An aspartate on one helix of the target, flanked by small and nonpolar side chains, lay within reach of two arginines and a glutamate of the starting binder. The target was a TerB family tellurite resistance protein from a Myxococcales bacterium, and the binder was a 79-residue minibinder.

Target sequence: MDAKLATCLLYTKVLTADGMMTENERAFLEQAMKHHGLTAEDRQKVLDLEGWDRAESALKSLDRESKERIVADLLDAASADGRLSPLEVATVKAIARDLGVET

Starting binder: SEKEEIEKVIKELEEVYEEIKKRKDKFSKDLAVIIKLEIIVLKRIKSGKYSEDDFFFSVRERLKRFGKNINYVKKYLKQ

Structure prediction before any mutation:
């Protein structure tokens, strides 16, 4: 699994942690997928959460700094609507722990 | 300048971090971990170690979102 696809799948995991995405959260996801240059096929996989269970594994081989940057971007996703929900924050923290960047 | 904006946000996050880390509830512990990571990332951006290609948002967009996070955490700390 490509790292950019895996990263965008993790954004969706965070954004849907406490229910359906808000309009602001969807706009964040669309901007992120455009920035990473995902193909139309990969964008559809992100929207459908296809392969999100493998996304963390695909990112585990990255160096610590890359993982830290990804987790920081996940927190930006969690704050896309101007709030930090406990479920979204807990999801980001769990991903940080699984990637080994929790300090 | 961009470096001055980053420095201001780092200082505000450090102040919030010092207060949030004193709490023992799960949400505060989760926030403390995430805020610490944001501080580390911003310090690396300020030093010039990260390019914009490593992140999908510009530094300015990132600083706007961190500002919202700081305000949210400050309100939470008043509870």
């Amino acid at each position: 699994m490509d790292a950019k696809l895996a990263t965008c799948l993790l954004y969706t995991k965070v954004l849907t942690a406490d229910g359906m995405m808000t309009e602001n959260e969807r706009a964040f996801l669309e901007q992120a997928m455009k920035h990473h240059g995902l193909t139309a096929e990969d964008r559809q996989k992100v929207l459908d959460l296809e392969g999100w269970d493998r996304a963390e594994s695909a990112l585990k081989s990255l160096d610590r700094e890359s993982k830290e940057r990804i987790v920081a971007d996940l927190l930006d996703a969690a704050s896309a609507d101007g709030r930090l929900s406990p479920l979204e924050v807990a999801t980001v923290k769990a991903i940080a722990r699984d990637l080994g960047v929790e300090t | 300048s961009e470096k001055e904006e980053i420095e201001k946000v780092i200082k505000e996050l450090e102040e919030v971090y010092e207060e949030i880390k004193k709490r023992k509830d799960k949400f505060s512990k989760d926030l403390a971990v995430i805020i610490k990571l944001e501080i580390i990332v911003l310090k690396r951006i300020k030093s010039g170690k990260y390019s914009e290609d490593d992140f999908f948002f510009s530094v300015r967009e990132r600083l706007k979102r961190f500002g919202k996070n700081i305000n949210y955490v400050k309100k939470y700390l008043k509870q």

Each round altered the working design, meaning the best one so far. All structures and outcomes were computed, and none was confirmed by experiment.

## Round 1: V41T

V41T had no predicted effect on binding and was not kept. At this position in the binder's second helix, valine and the similarly shaped threonine both rested against target A72.

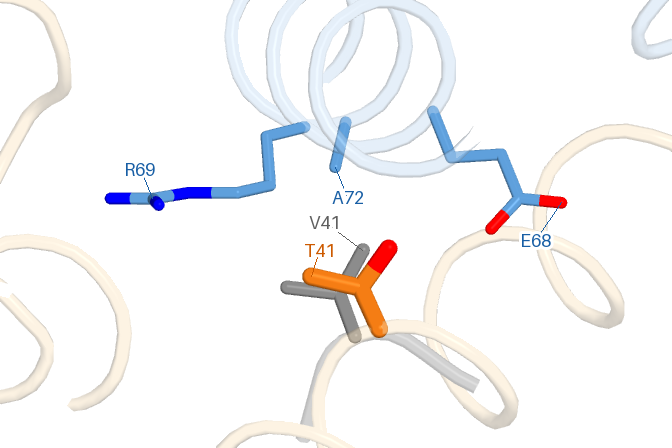
V41T beside target E68, R69 and A72, with the old side chain gray, the new one orange and target residues blue. Each close-up shows one of several predicted models, with close polar atoms joined by dashes; only those that persist from model to model count as bonds in the text.

## Round 2: F27Y, K36D and F66W

With F27Y, K36D and F66W, predicted binding improved, and all three were carried forward. In helix 2, binder F27 had lain against target P86 and V89; tyrosine kept P86 and hydrogen-bonded to the L84 backbone. Binder D36 formed a hydrogen bond with target T103, which lysine had simply touched. In helix 3, binder F66 had grazed target D76, whereas tryptophan, with its ring NH, hydrogen-bonded to it. These bonds may explain the gain, but no single change could be credited.

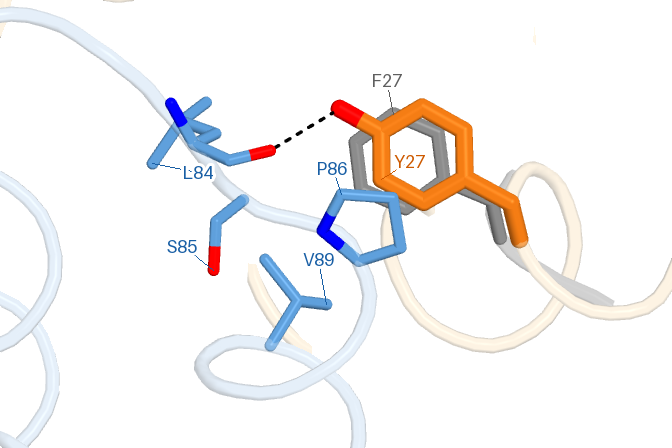
F27Y with target L84, S85, P86 and V89.

## Round 3: Y50I

In the Y50I variant, the binder's modelled hold was essentially unchanged. The loop tyrosine had contacted target E65 and R69 and hydrogen-bonded to E68, while isoleucine reached only R69. The hydrogen bond thus appeared dispensable, although Y50 stayed.

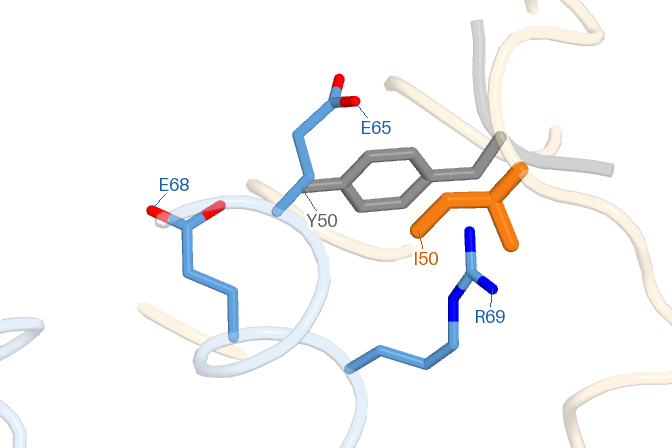
Y50I with target E65, E68 and R69.

## Round 4: Y72F

In the computed complex, the Y72F variant bound about as favorably as the working design. Either ring in helix 3 leaned on target R83 and L84, suggesting that the hydroxyl added little. Tyrosine was retained.

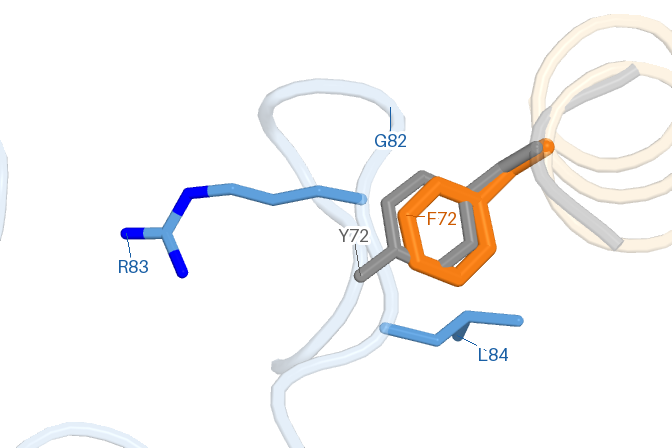
Y72F near target G82, R83 and L84.

## Round 5: D36Y

D36Y amounted to a neutral change for predicted binding and was set aside. The aromatic ring lay against target T103, perhaps compensating for the loss of the aspartate's hydrogen bond to that residue.

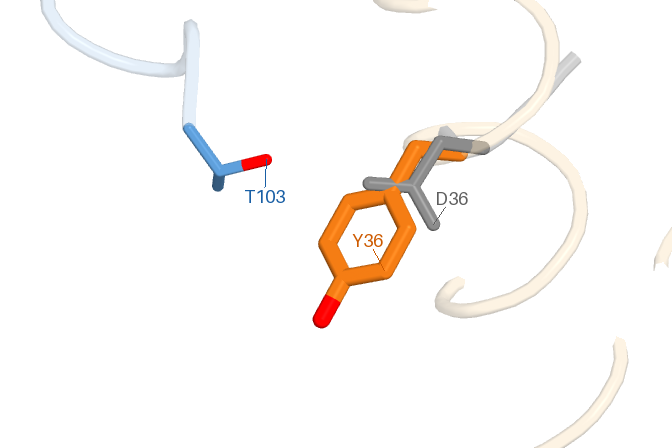
D36Y next to target T103.

## Round 6: I40M

The expected effect of I40M was stronger binding, and it entered the working design. Isoleucine in helix 2 had touched target T103, yet methionine found no stable partner. Elsewhere, binder I34 gained target V89, binder F56 exchanged target Q31 for Y11 and D73, and binder V33 and F57 lost target E102 and D76, respectively. The methionine's own contacts did not explain the improvement.

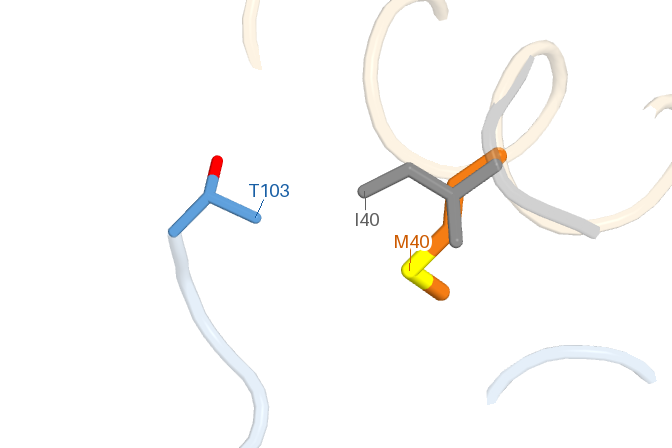
I40M with target T103.

## Round 7: D30E, L37I and Y72F

Together, D30E, L37I and Y72F had no appreciable effect on computed binding, and none was adopted. In helix 2, the longer E30 touched target A90 and K93 but lacked the aspartate's salt bridge to K93. Binder residue 37 moved from target L75 to V71, remaining in nonpolar company, and binder F72 preserved the contacts with target R83 and L84.

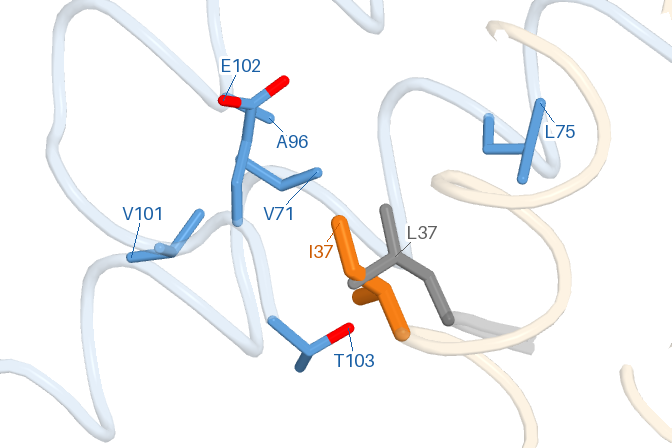
L37I with target residues including V71, L75, A96 and V101.

## Round 8: Y27F, L31A and F56W

Predicted binding deteriorated with Y27F, L31A and F56W, so the set was dropped. Without its hydroxyl, binder residue 27 lost the hydrogen bond to the target's L84 backbone. Binder L31 had covered target L84 and V89, whereas alanine scarcely reached V89. In the loop, W56 kept target Y11, H35, H36 and D73 but gave up T7, A32 and a backbone hydrogen bond to H35. Any of these losses could have contributed.

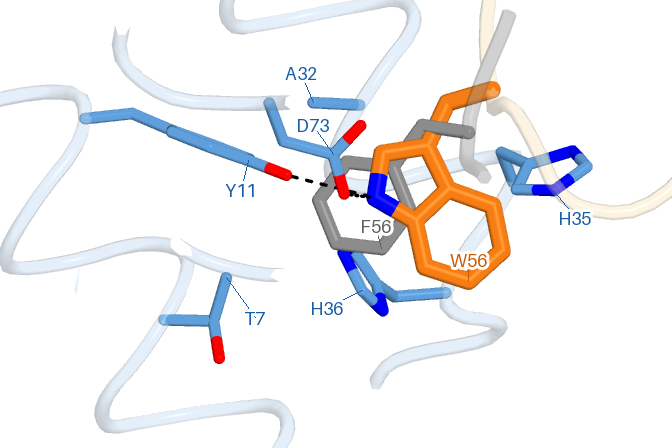
F56W among target T7, Y11, A32, H35, H36 and D73.

## Round 9: V41T

When V41T was repeated on the updated working design, the predicted hold on the target was again unchanged. Both side chains still met target A72, which seemed to tolerate a small polar neighbor. Valine remained.

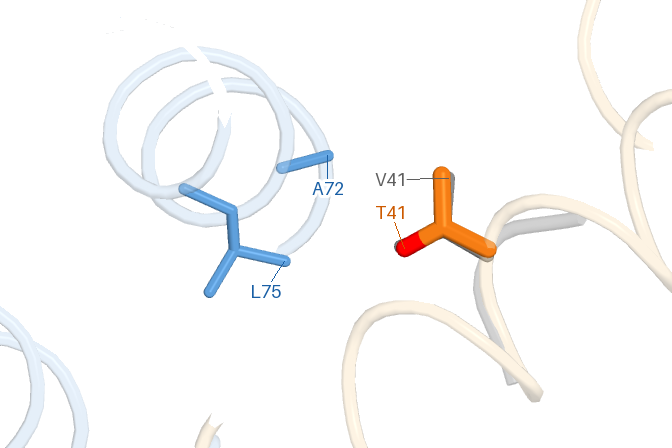
V41T with target A72 and L75.

## Round 10: F57A

The F57A variant was modelled to bind about as well as the working design. The loop phenylalanine had rested on target F28, Q31 and A32, while alanine only brushed D76. Neighboring binder F56 picked up target Q31, possibly cushioning the loss. The change was not retained.

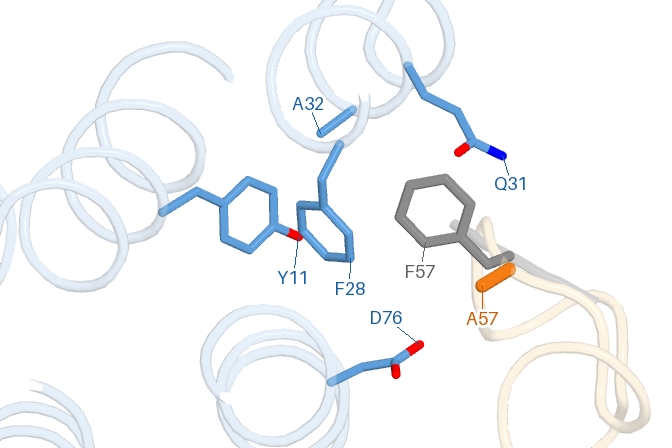
F57A with target Y11, F28, Q31, A32 and D76.

## Round 11: F55Y

F55Y counted as neutral for predicted binding and was left out. Phenylalanine in the binder loop had lain across target R69, A72 and D73, whereas tyrosine made only glancing contact with H35 and D73. The reduced packing carried no evident cost, which the contacts did not explain.

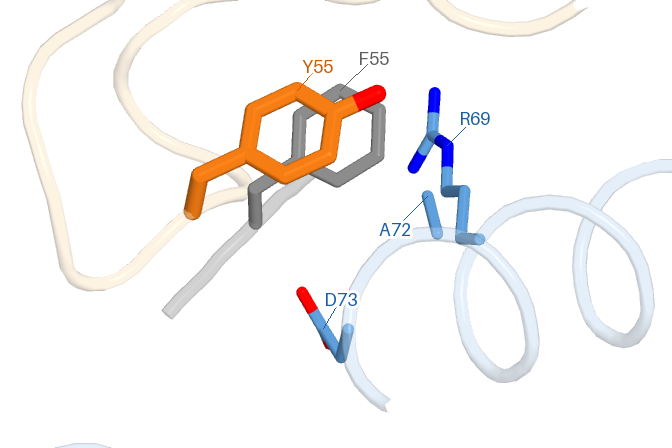
F55Y near target R69, A72 and D73.

## Round 12: R62K, N69S and V73D

The computed effect of R62K, N69S and V73D, all in helix 3, was weaker binding, and they were discarded. Binder K62 formed salt bridges with target D73 and D76 but lost the arginine's packing and hydrogen bond at A72. Binder N69 had touched target L84; serine instead met R83 and hydrogen-bonded to the G82 backbone. Binder V73 had skimmed target L84, and its aspartate replacement paired with R83.

Binder Y27 and L31 also lost their contacts with target L84. The new polar pairings may not have repaid this retreat from a hydrophobic residue, though the changes were not tested separately.

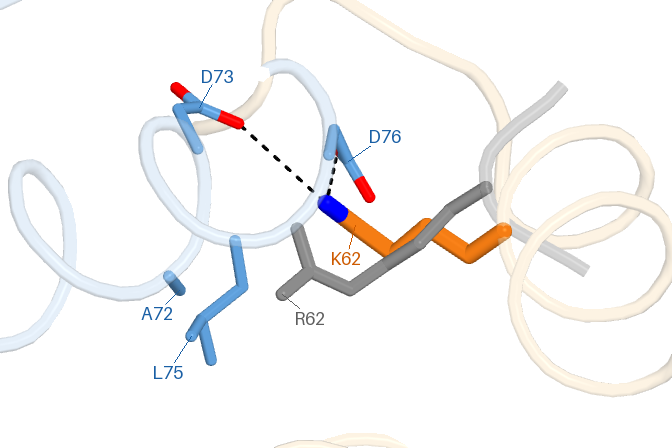
R62K with target A72, D73, L75 and D76.

## Round 13: D30M, D54Q and W66Y

D30M, D54Q and W66Y greatly weakened predicted binding and were rejected. Beforehand, binder D30 had formed a salt bridge with target K93, loop residue D54 had adjoined target R69, and binder W66 had rested on target L75. The variant could not be placed reliably on the target, so its contacts were unknown. Removing acidic groups that faced basic residues was one plausible cause, and shrinking the aromatic ring another.

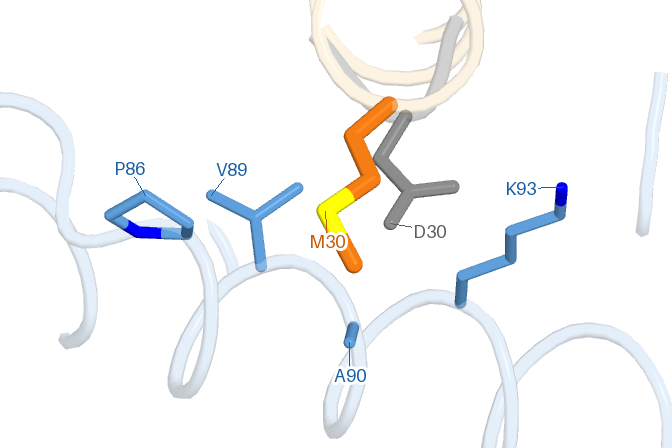
D30M with target P86, V89, A90 and K93.

## Round 14: E38M

With E38M, modelled binding improved, and the change was carried forward. Glutamate in helix 2 had hardly reached target L75, whereas methionine settled against it. A flexible nonpolar chain probably suited that leucine better, and the change also removed a negative charge that had sat near target D76 in some earlier models. Nearby, binder L37 gained target V71, and binder M40 gained target E68.

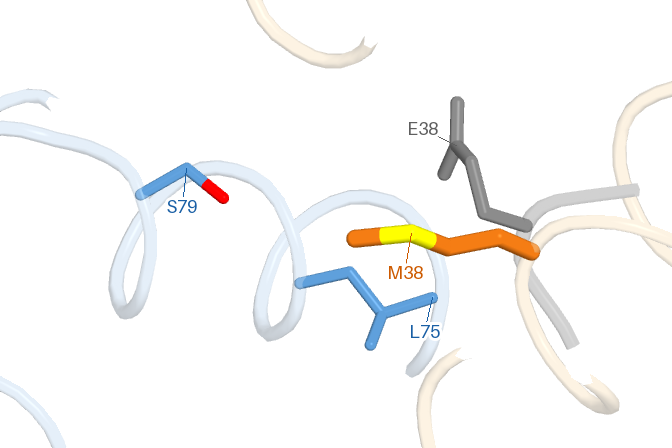
E38M beside target L75 and S79.

## Round 15: F56L

In the F56L variant, the binder's expected hold stayed about the same. Like phenylalanine, leucine nestled against target Y11, F28, A32, H35 and D73, and it added backbone hydrogen bonds with Q31 and D73. An aromatic ring appeared unnecessary at this loop position, but F56 was kept.

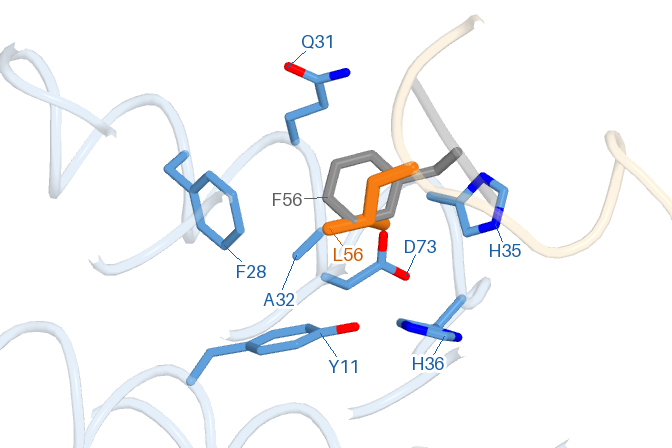
F56L among target Y11, F28, Q31, A32, H35, H36 and D73.

## Round 16: R62G

The R62G variant was predicted to bind far less favorably than the working design and was not adopted. Arginine had contacted target A72 and formed salt bridges with D73 and D76, while glycine was left with a marginal approach to D76. Binder M40, F56 and F57 also lost target T103, Y11 and Q31, respectively. Lost charge pairing was the likeliest explanation, although glycine may also have destabilized helix 3.

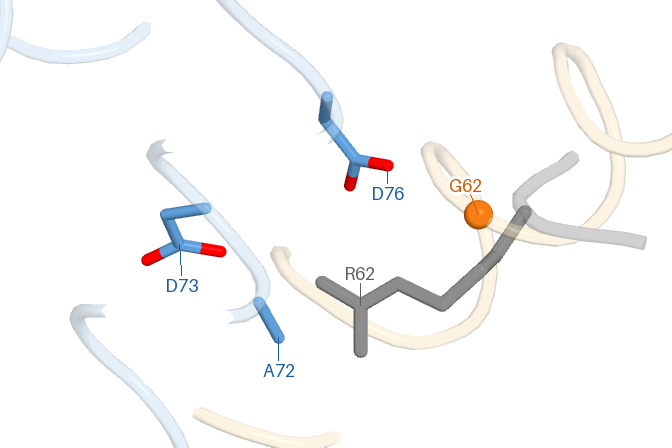
R62G with target A72, D73 and D76.

## The final design

The best design was the one from round 14, carrying F27Y, K36D, E38M, I40M and F66W. Its predicted binding was far better than that of the starting binder, and its interface was modelled with confidence.

Final binder: SEKEEIEKVIKELEEVYEEIKKRKDKYSKDLAVIIDLMIMVLKRIKSGKYSEDDFFFSVRERLKRWGKNINYVKKYLKQ

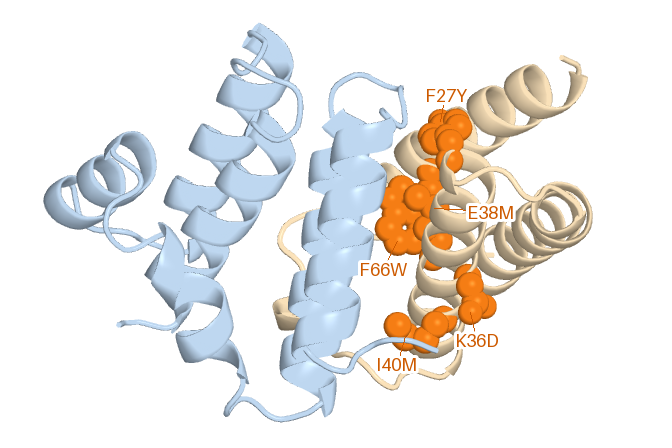
The whole final complex, with the target pale blue, the binder pale orange and side chains that differ from the start as orange spheres.

## What the predictions favored

The predictions favored arginine at binder position 62, opposite target D73 and D76, and methionine over glutamate at position 38, against target L75. Binder L31, I34 and L37 extended this nonpolar face over target V71, L84, V89 and V92. Methionine was also preferred at binder position 40, for unclear reasons.

Among polar partners, binder Y27, D36 and W66 were favored as a group, hydrogen-bonding to the target's L84 backbone, T103 and D76. Binder D30 and D54 complemented target K93 and R69, although neither was tested alone. Binder position 56 accepted either phenylalanine or leucine, and the single replacements tried at 41, 50, 55, 57 and 72 made little difference.

The clearest thing to avoid was removing the side chain of binder R62. Combined changes also argued, less specifically, against withdrawing contacts from target L84 and against neutralizing binder D30 and D54 while replacing W66.